The target is a DUF3558 domain-containing protein from Gandjariella thermophila.

Target sequence: MLVGCAARQLAGPAHIPTFETSPPPPRPTVTDRELPRDCLNVATGPEVDQIVGHPLAGSTGFVLGVPDPRISRTARIDCYYGVPEGQPFEKAAVSIAMATYADEPTAAQRMRSTVDDARQRGVATSEVQVGPDRGVLLADNPNRTLVDQHGKTTVLVSAAPGALPEDRAGEILAALAVRALTPHTDTTTG

Starting minibinder: NKYLYVNIEYNPKKGTLAVRGPGNVMKYMDIFLELLEKAASMSEEEVKKAMEEAAKEVLEEMKRRADDDDDDDVVLSFSVTIDDDDY

In silico complex, binder last:
């Protein structure tokens, strides 16, 4: 008796969504994925501008790397955003460098080596949350650099002086790292 | 027409290809990845010739993909880096 559908269907509910469940987007989270093969799948220029909070002037650049068995690296992609005219990549307003390694312990060791080398140079470090990871922010003057490891992947995100509000540099660099580690929908370039 | 510079640097010891250039060089990364994979299988003498020829092909492809009415003449600067950036 009480299955209310009785009512008159009882036609009325023909378009009542029964919680056409928007399935929650299943993957805003960082994953242990294969390294992207181009910078548009690391982060597009507009995505970087949005996370940084302003457009970055300048040009772009990139580095691609094949496997390097001497350090157990299996892939490398570095993306440079806002490179001032006539300047080297190191002057980019923002850079995102990613590499994968043969296994997770190797990637973790690489991150530790990067942080330890910075500390030996007297660079101040602090911990910053990067999605599920504990990243390390390096005050590697004049830049700010965030180092993170997730699965087999290392990510370094750097900003030049003046590119980020200083009191939010760790937060913004962490957002860029999360973006880089989050799978993108494939897009065809036009 | 403008003269634009695309710098291509291959480091055979690191197995890396670095590219910097005007505007949106990231649109052409598929071509550069193919170049890097091919270059990694060559001797240093072979790779220098191949890189110069590939640079011309990149210029032609950039011209084909440009869809504004400006003809940007892209002037390539090309080098092979050896020994400078040891691991």
């Amino acid at each position: 008796m009480l299955v209310g559908c009785a009512a008159r269907q009882l036609a009325g509910p023909a378009h009542i969504p029964t919680f056409e469940t928007s399935p929650p987007p299943p993957r805003p989270t960082v994953t242990d994925r294969e390294l992207p093969r181009d910078c548009l799948n690391v982060a597009t220029g507009p995505e970087v501008d949005q996370i940084v909070g302003h457009p970055l002037a300048g040009s772009t650049g990139f580095v691609l790397g094949v496997p390097d068995p001497r350090i157990s690296r299996t892939a490398r992609i570095d993306c440079y955003y806002g490179v001032p005219e006539g300047q080297p990549f190191e002057k980019a307003a923002v850079s995102i460098a990613m590499a994968t390694y043969a296994d997770e312990p190797t990637a973790a060791q690489r991150m530790r080596s990067t942080v330890d080398d910075a500390r030996q140079r007297g660079v101040a470090t602090s911990e910053v949350q990067v999605g599920p990871d504990r990243g390390v922010l390096l005050a590697d003057n004049p830049n700010r650099t965030l180092v993170d490891q997730h699965g087999k992947t290392t990510v370094l995100v750097s900003a030049a002086p003046g590119a980020l509000p200083e009191d939010r540099a760790g937060e913004i660099l962490a957002a860029l790292a999360v973006r880089a580690l989050t799978p993108h929908t494939d897009t065809t370039t036009g | 027409n403008k003269y634009l510079y695309v710098n291509i640097e291959y480091n055979p010891k690191k197995g890396t290809l670095a590219v910097r250039g005007p505007g949106n060089v990231m649109k052409y990364m598929d071509i550069f990845l193919e170049l890097l994979e091919k270059a990694a299988s060559m001797s240093e003498e072979e790779v220098k010739k191949a890189m110069e020829e590939a640079a011309k092909e990149v210029l032609e492809e950039m011209k084909r993909r440009a869809d504004d009415d400006d003809d940007d003449d892209v002037v390539l600067s090309f080098s092979v880096t050896i020994d400078d950036d040891d691991y």

Every structure here, and every gain, loss or lack of change, is computed rather than measured.

## Candidate 1: M26Q, M29L, F32N

In the binder's first helix, Met26 packs against the target's Cys39, Thr60, Cys79 and Tyr81, Met29 against Asp38, Cys39, Phe62, Leu64 and Ile77, and Phe32 against Phe62. With all three replaced, the modelled interface deteriorates sharply, and no reliable pose emerges. Polar amides may suit this largely nonpolar surface poorly, but no single mutation can be blamed.

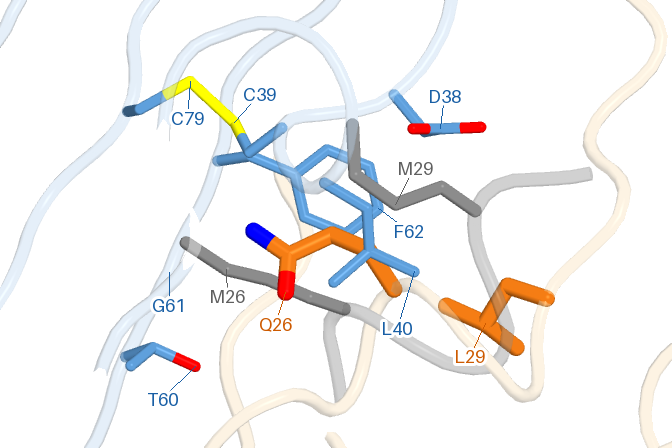
M26Q and M29L near target Cys39, Thr60 and Phe62, with old side chains gray, new ones orange and target residues blue. These views use one predicted model apiece and draw its polar contacts as dashes; the discussion ignores those that don't recur across predictions.

## Candidate 2: A18F

Ala18, on the binder's second strand, rests against target Phe89. Phenylalanine here makes the modelled interface deteriorate severely. The binder's placement becomes uncertain, perhaps because the ring cannot fit where a methyl group did.

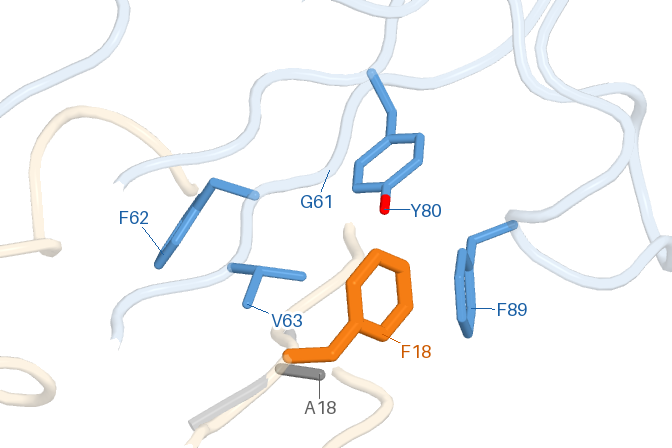
A18F with target Val63, Tyr80 and Phe89.

## Candidate 3: T16E

On the same strand, Thr16 touches the target's Val63 and Arg76. The modelled interface improves with glutamate. Glu16 forms salt bridges with target Arg73 and Arg76, so complementary charge is the likely reason. Elsewhere, binder Tyr87 gains a hydrogen bond to target Asp68, while binder Ala40 leaves Val66. T16E is carried forward.

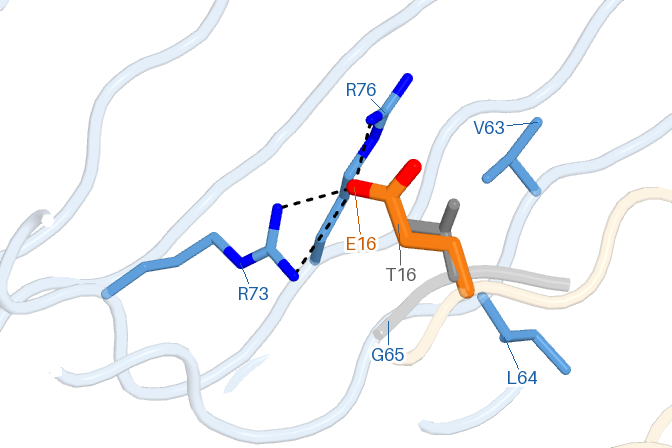
T16E with target Val63, Arg73 and Arg76.

## Candidate 4: M29T

Binder Met29 reaches from the helix to the target's Asp38, Cys39, Phe62, Leu64 and Ile77. Shortening it to threonine improves the modelled interface. Thr29 keeps Asp38, Phe62 and Leu64, and binder Glu16 now also packs against Arg73. The lost contacts do not explain the gain, though a compact residue may let the helix settle better. M29T joins T16E in the best design so far.

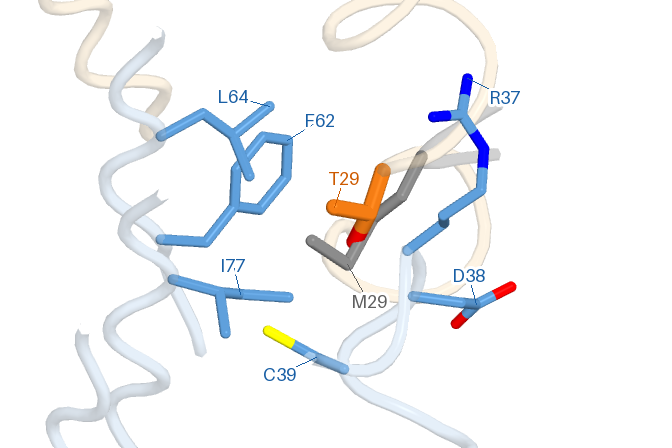
M29T with target Asp38, Cys39, Phe62, Leu64 and Ile77.

## Candidate 5: K14L

Lys14, in the loop before the binder's second strand, hydrogen-bonds through its backbone to target Arg73. With leucine, the modelled interface deteriorates. That bond disappears, Leu14 only grazes target Val66, and binder Glu16 stops packing against the arginines. Since leucine has the same backbone groups, a shift of the loop seems likely.

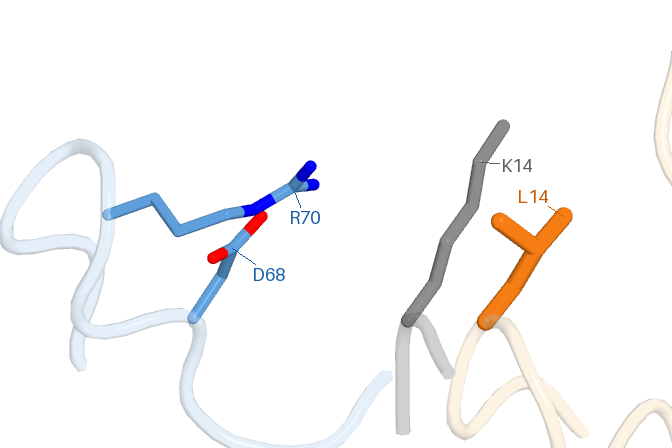
K14L with target Asp68 and Arg70.

## Candidate 6: E16K

This mutation reverses the charge of binder Glu16, which pairs with target Arg73 and Arg76. A steep deterioration of the modelled interface follows. Lys16 merely brushes Val63 and Leu64, the salt bridges vanish, and binder Lys14 loses its bond to Arg73. The order of glutamate, then threonine, then lysine suggests that charge governs this position.

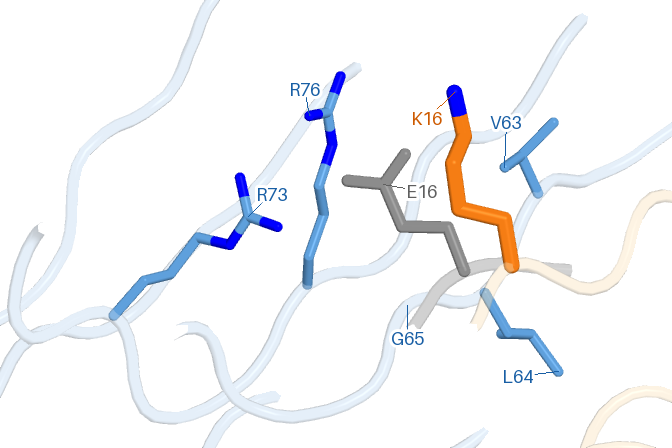
E16K with target Val63, Arg73 and Arg76.

## Candidate 7: L36K

Leu36, in the binder's first helix, lies across the target's Leu64, Gly65 and Val66. The modelled interface deteriorates greatly when it becomes lysine. Lys36 retains only Leu64, and the bonds from binder Lys14 to Arg73 and Gly15 to Val66 are lost. A charge on this nonpolar patch probably unsettles the neighbouring strand pairing.

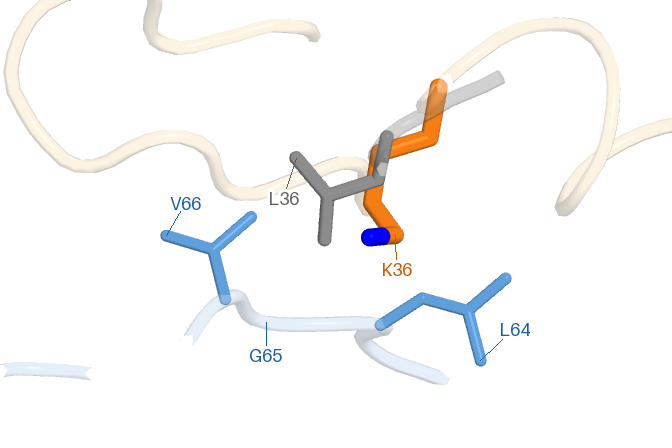
L36K with target Leu64, Gly65 and Val66.

## Candidate 8: G15L, G21Y, L33Y

At opposite ends of the binder strand, Gly15 pairs with the backbone of target Val66 and Gly21 skims Ser59 and Thr60. Helix residue Leu33 contacts target Arg37 and Leu64. Together, the mutations cause the modelled interface to deteriorate markedly. Yet Leu15 keeps its pairing, Tyr21 bonds to Thr60 and touches Phe62, and Tyr33 adds Val66, although Glu16 packs less against the arginines. Contacts explain little here; replacing glycines may strain the strand.

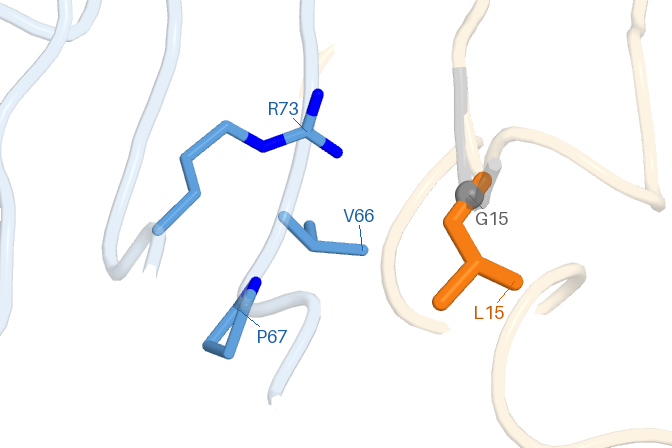
G15L with target Val66, Pro67 and Arg73.

## Candidate 9: F32L

The binder's Phe32 packs against target Phe62. Leucine in its place makes the modelled interface deteriorate heavily. Leu32 still reaches Phe62, while binder Glu16 trades packing on Arg73 for Val63. These modest changes hardly account for the drop, but the phenyl ring's shape may matter for seating the helix.

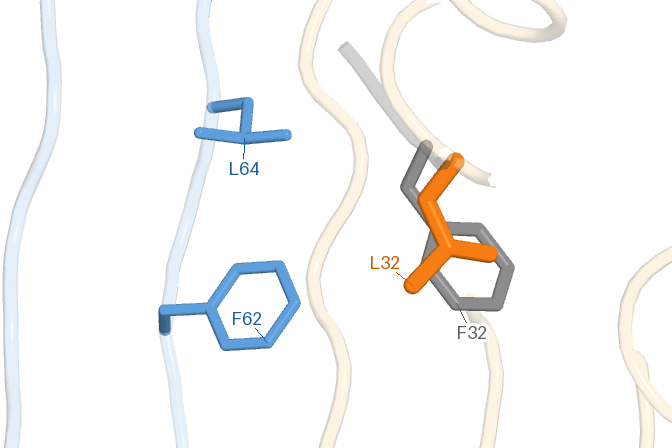
F32L with target Phe62 and Leu64.

## Candidate 10: L33M

Binder Leu33 touches the target's Arg37 and Leu64. With methionine, the modelled interface holds steady. Met33 keeps only Leu64, suggesting that a similar nonpolar side chain suffices without the Arg37 contact. Leucine stays in the best design so far.

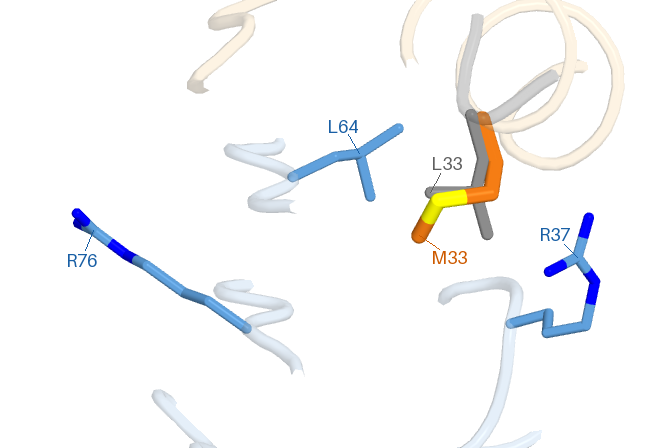
L33M with target Arg37 and Leu64.

## Candidate 11: R20Q, V25L, L33W

On the binder strand, Arg20 hydrogen-bonds to the backbone of target Gln87 and leans on Phe89. In the helix, Val25 touches target Phe62, and Leu33 touches Arg37 and Leu64. This combination improves the modelled interface.

Gln20 bonds to the backbones of both Gln87 and Phe89 and packs against Pro88 and Phe89. Leu25 extends to Thr60, while Trp33 adds Gly65 and a hydrogen bond to the Arg37 backbone. Fuller packing and bonds to exposed backbone plausibly help, though the credit cannot be divided. All three mutations are carried forward.

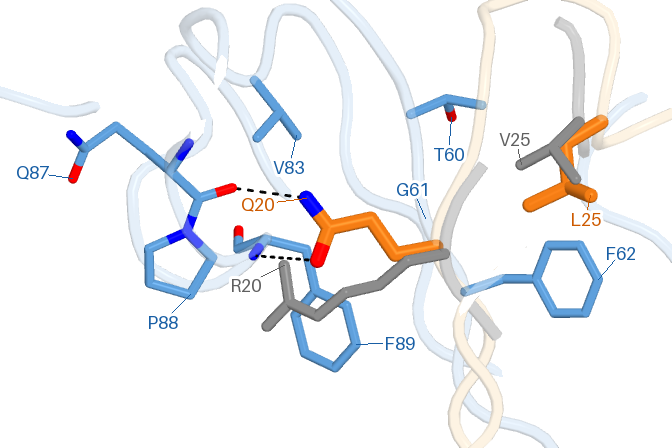
R20Q and V25L with target Thr60, Phe62, Gln87, Pro88 and Phe89.

## Candidate 12: Y5F, V19I, L25Q

Tyr5, on the binder's first strand, hydrogen-bonds to target Ser59. Val19 pairs with and packs against target Phe62, and Leu25 covers Thr60 and Phe62. The modelled interface deteriorates sharply. Phe5, lacking the hydroxyl, loses steady contact, whereas Ile19 and Gln25 keep their predecessors' partners and Gln25 adds a backbone bond to Thr60. Binder residues 20, 26 and 29 also lose contacts. The missing hydroxyl, crowding or added polarity beside Phe62 could each contribute.

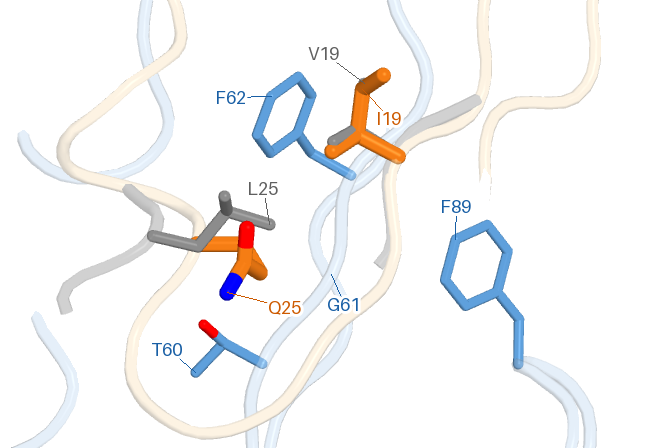
V19I and L25Q with target Thr60 and Phe62.

## Candidate 13: M26F

Binder Met26 now sits against the target's Cys39, Leu40, Thr60 and Tyr81. Phenylalanine leaves the modelled interface essentially unchanged. Phe26 keeps these partners and adds Phe62, while binder Leu25 loses Thr60. There seems to be room for a ring but no reward for it, and methionine stays.

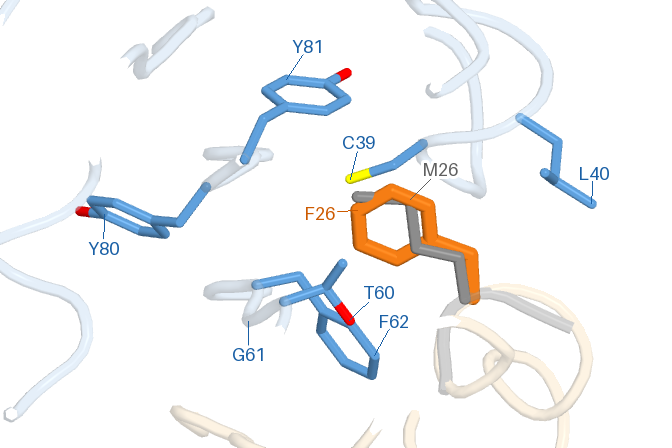
M26F with target Cys39, Leu40, Thr60, Phe62 and Tyr81.

## Candidate 14: G15D, L25G, F32W

The binder's Gly15 pairs with target Val66, Leu25 packs against Thr60 and Phe62, and Phe32 also meets Phe62. The result is a large deterioration of the modelled interface. Asp15 keeps the pairing and Trp32 still touches Phe62, but Gly25 scarcely reaches it, and binder Lys14 loses its bond to Arg73. Glycine may leave a gap and weaken the helix, though either other mutation could be responsible.

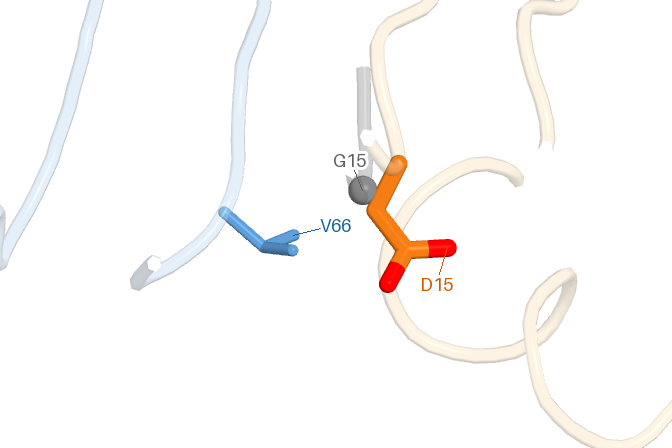
G15D with target Val66.

## Candidate 15: Q20R, W33A, D69E

Binder Gln20 bonds to the target's Gln87–Phe89 loop, and Trp33 covers Arg37, Leu64 and Gly65. Asp69, in the binder's second helix, has no lasting target contact. The modelled interface deteriorates strongly. Arg20 keeps only packing against Phe89, Ala33 hardly reaches the target, and Glu69 makes no steady contact either. Lost hydrogen bonds and packing at positions 20 and 33 are the likeliest causes, although neither is isolated.

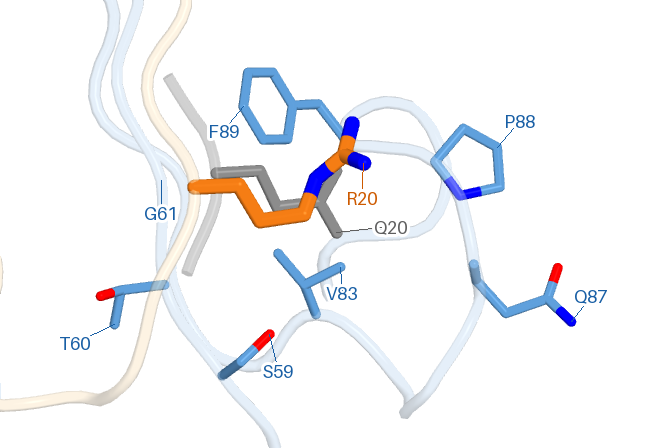
Q20R with target Gln87, Pro88 and Phe89.

## Candidate 16: G23Q

Gly23, in the loop leading into the binder's first helix, lightly touches target Ser59 and Thr60. Glutamine makes no appreciable difference to the modelled interface. Gln23 only grazes the same residues and Gly58, so the position appears peripheral. Glycine is retained.

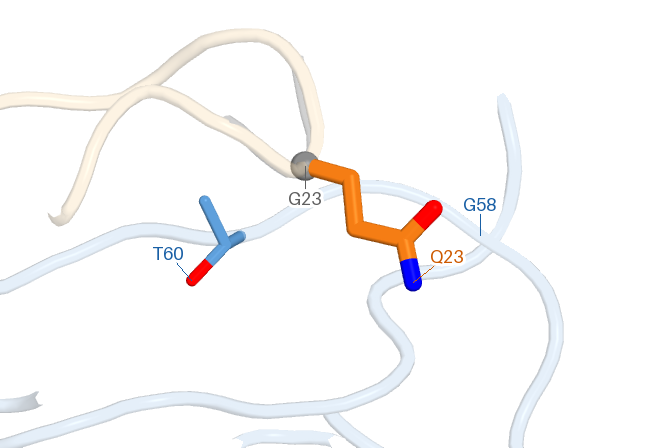
G23Q with target Gly58 and Thr60.

## Candidate 17: M26N

Asparagine replaces binder Met26, which contacts target Cys39, Leu40, Thr60 and Tyr81. The modelled interface stays about level, even though Asn26 keeps only Leu40. With phenylalanine also neutral, packing here appears to contribute little. The mutation is not kept.

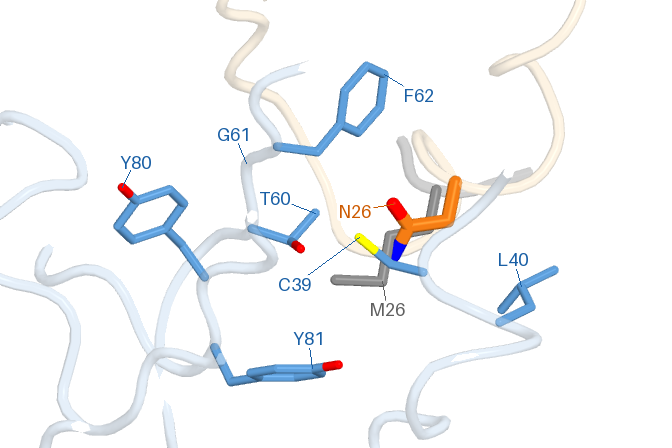
M26N with target Cys39, Leu40, Thr60 and Tyr81.

## What the predictions favor

The best design overall is candidate 11, carrying T16E, R20Q, V25L, M29T and L33W. Its modelled interface is confidently placed and greatly improved over the start.

Final sequence: NKYLYVNIEYNPKKGELAVQGPGNLMKYTDIFWELLEKAASMSEEEVKKAMEEAAKEVLEEMKRRADDDDDDDVVLSFSVTIDDDDY

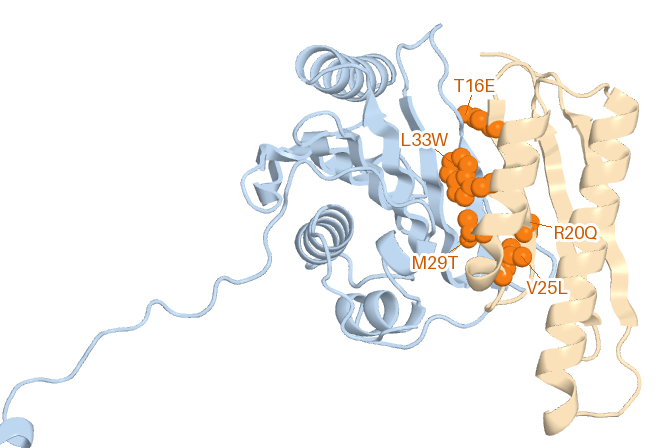
The final complex, with the target pale blue, the binder pale orange and side chains that differ from the start as orange spheres.

The predictions favor a binder strand that extends the target's sheet, with Gly15, Leu17, Val19 and Gly21 pairing with the backbones of target Val66, Leu64, Phe62 and Thr60. Along it, they prefer an acid at position 16 facing target Arg73 and Arg76, and a small residue at 18 beside Phe89. The preceding loop does better with Lys14 than with leucine.

The binder helix should cover target Phe62 through Val66, with compact threonine at 29, phenylalanine at 32 and nonpolar leucine at 36. Gln20, Leu25 and Trp33 are favored as a set, supplying packing and hydrogen bonds to the target backbone. Binder positions 23 and 26 tolerate the substitutions tried.

The changes to avoid are lysine at 16 or 36, a bulky ring at 18 and leucine at 32. Replacing Gly15 or putting glutamine or glycine at 25 also looks risky, though these were tried only alongside other mutations.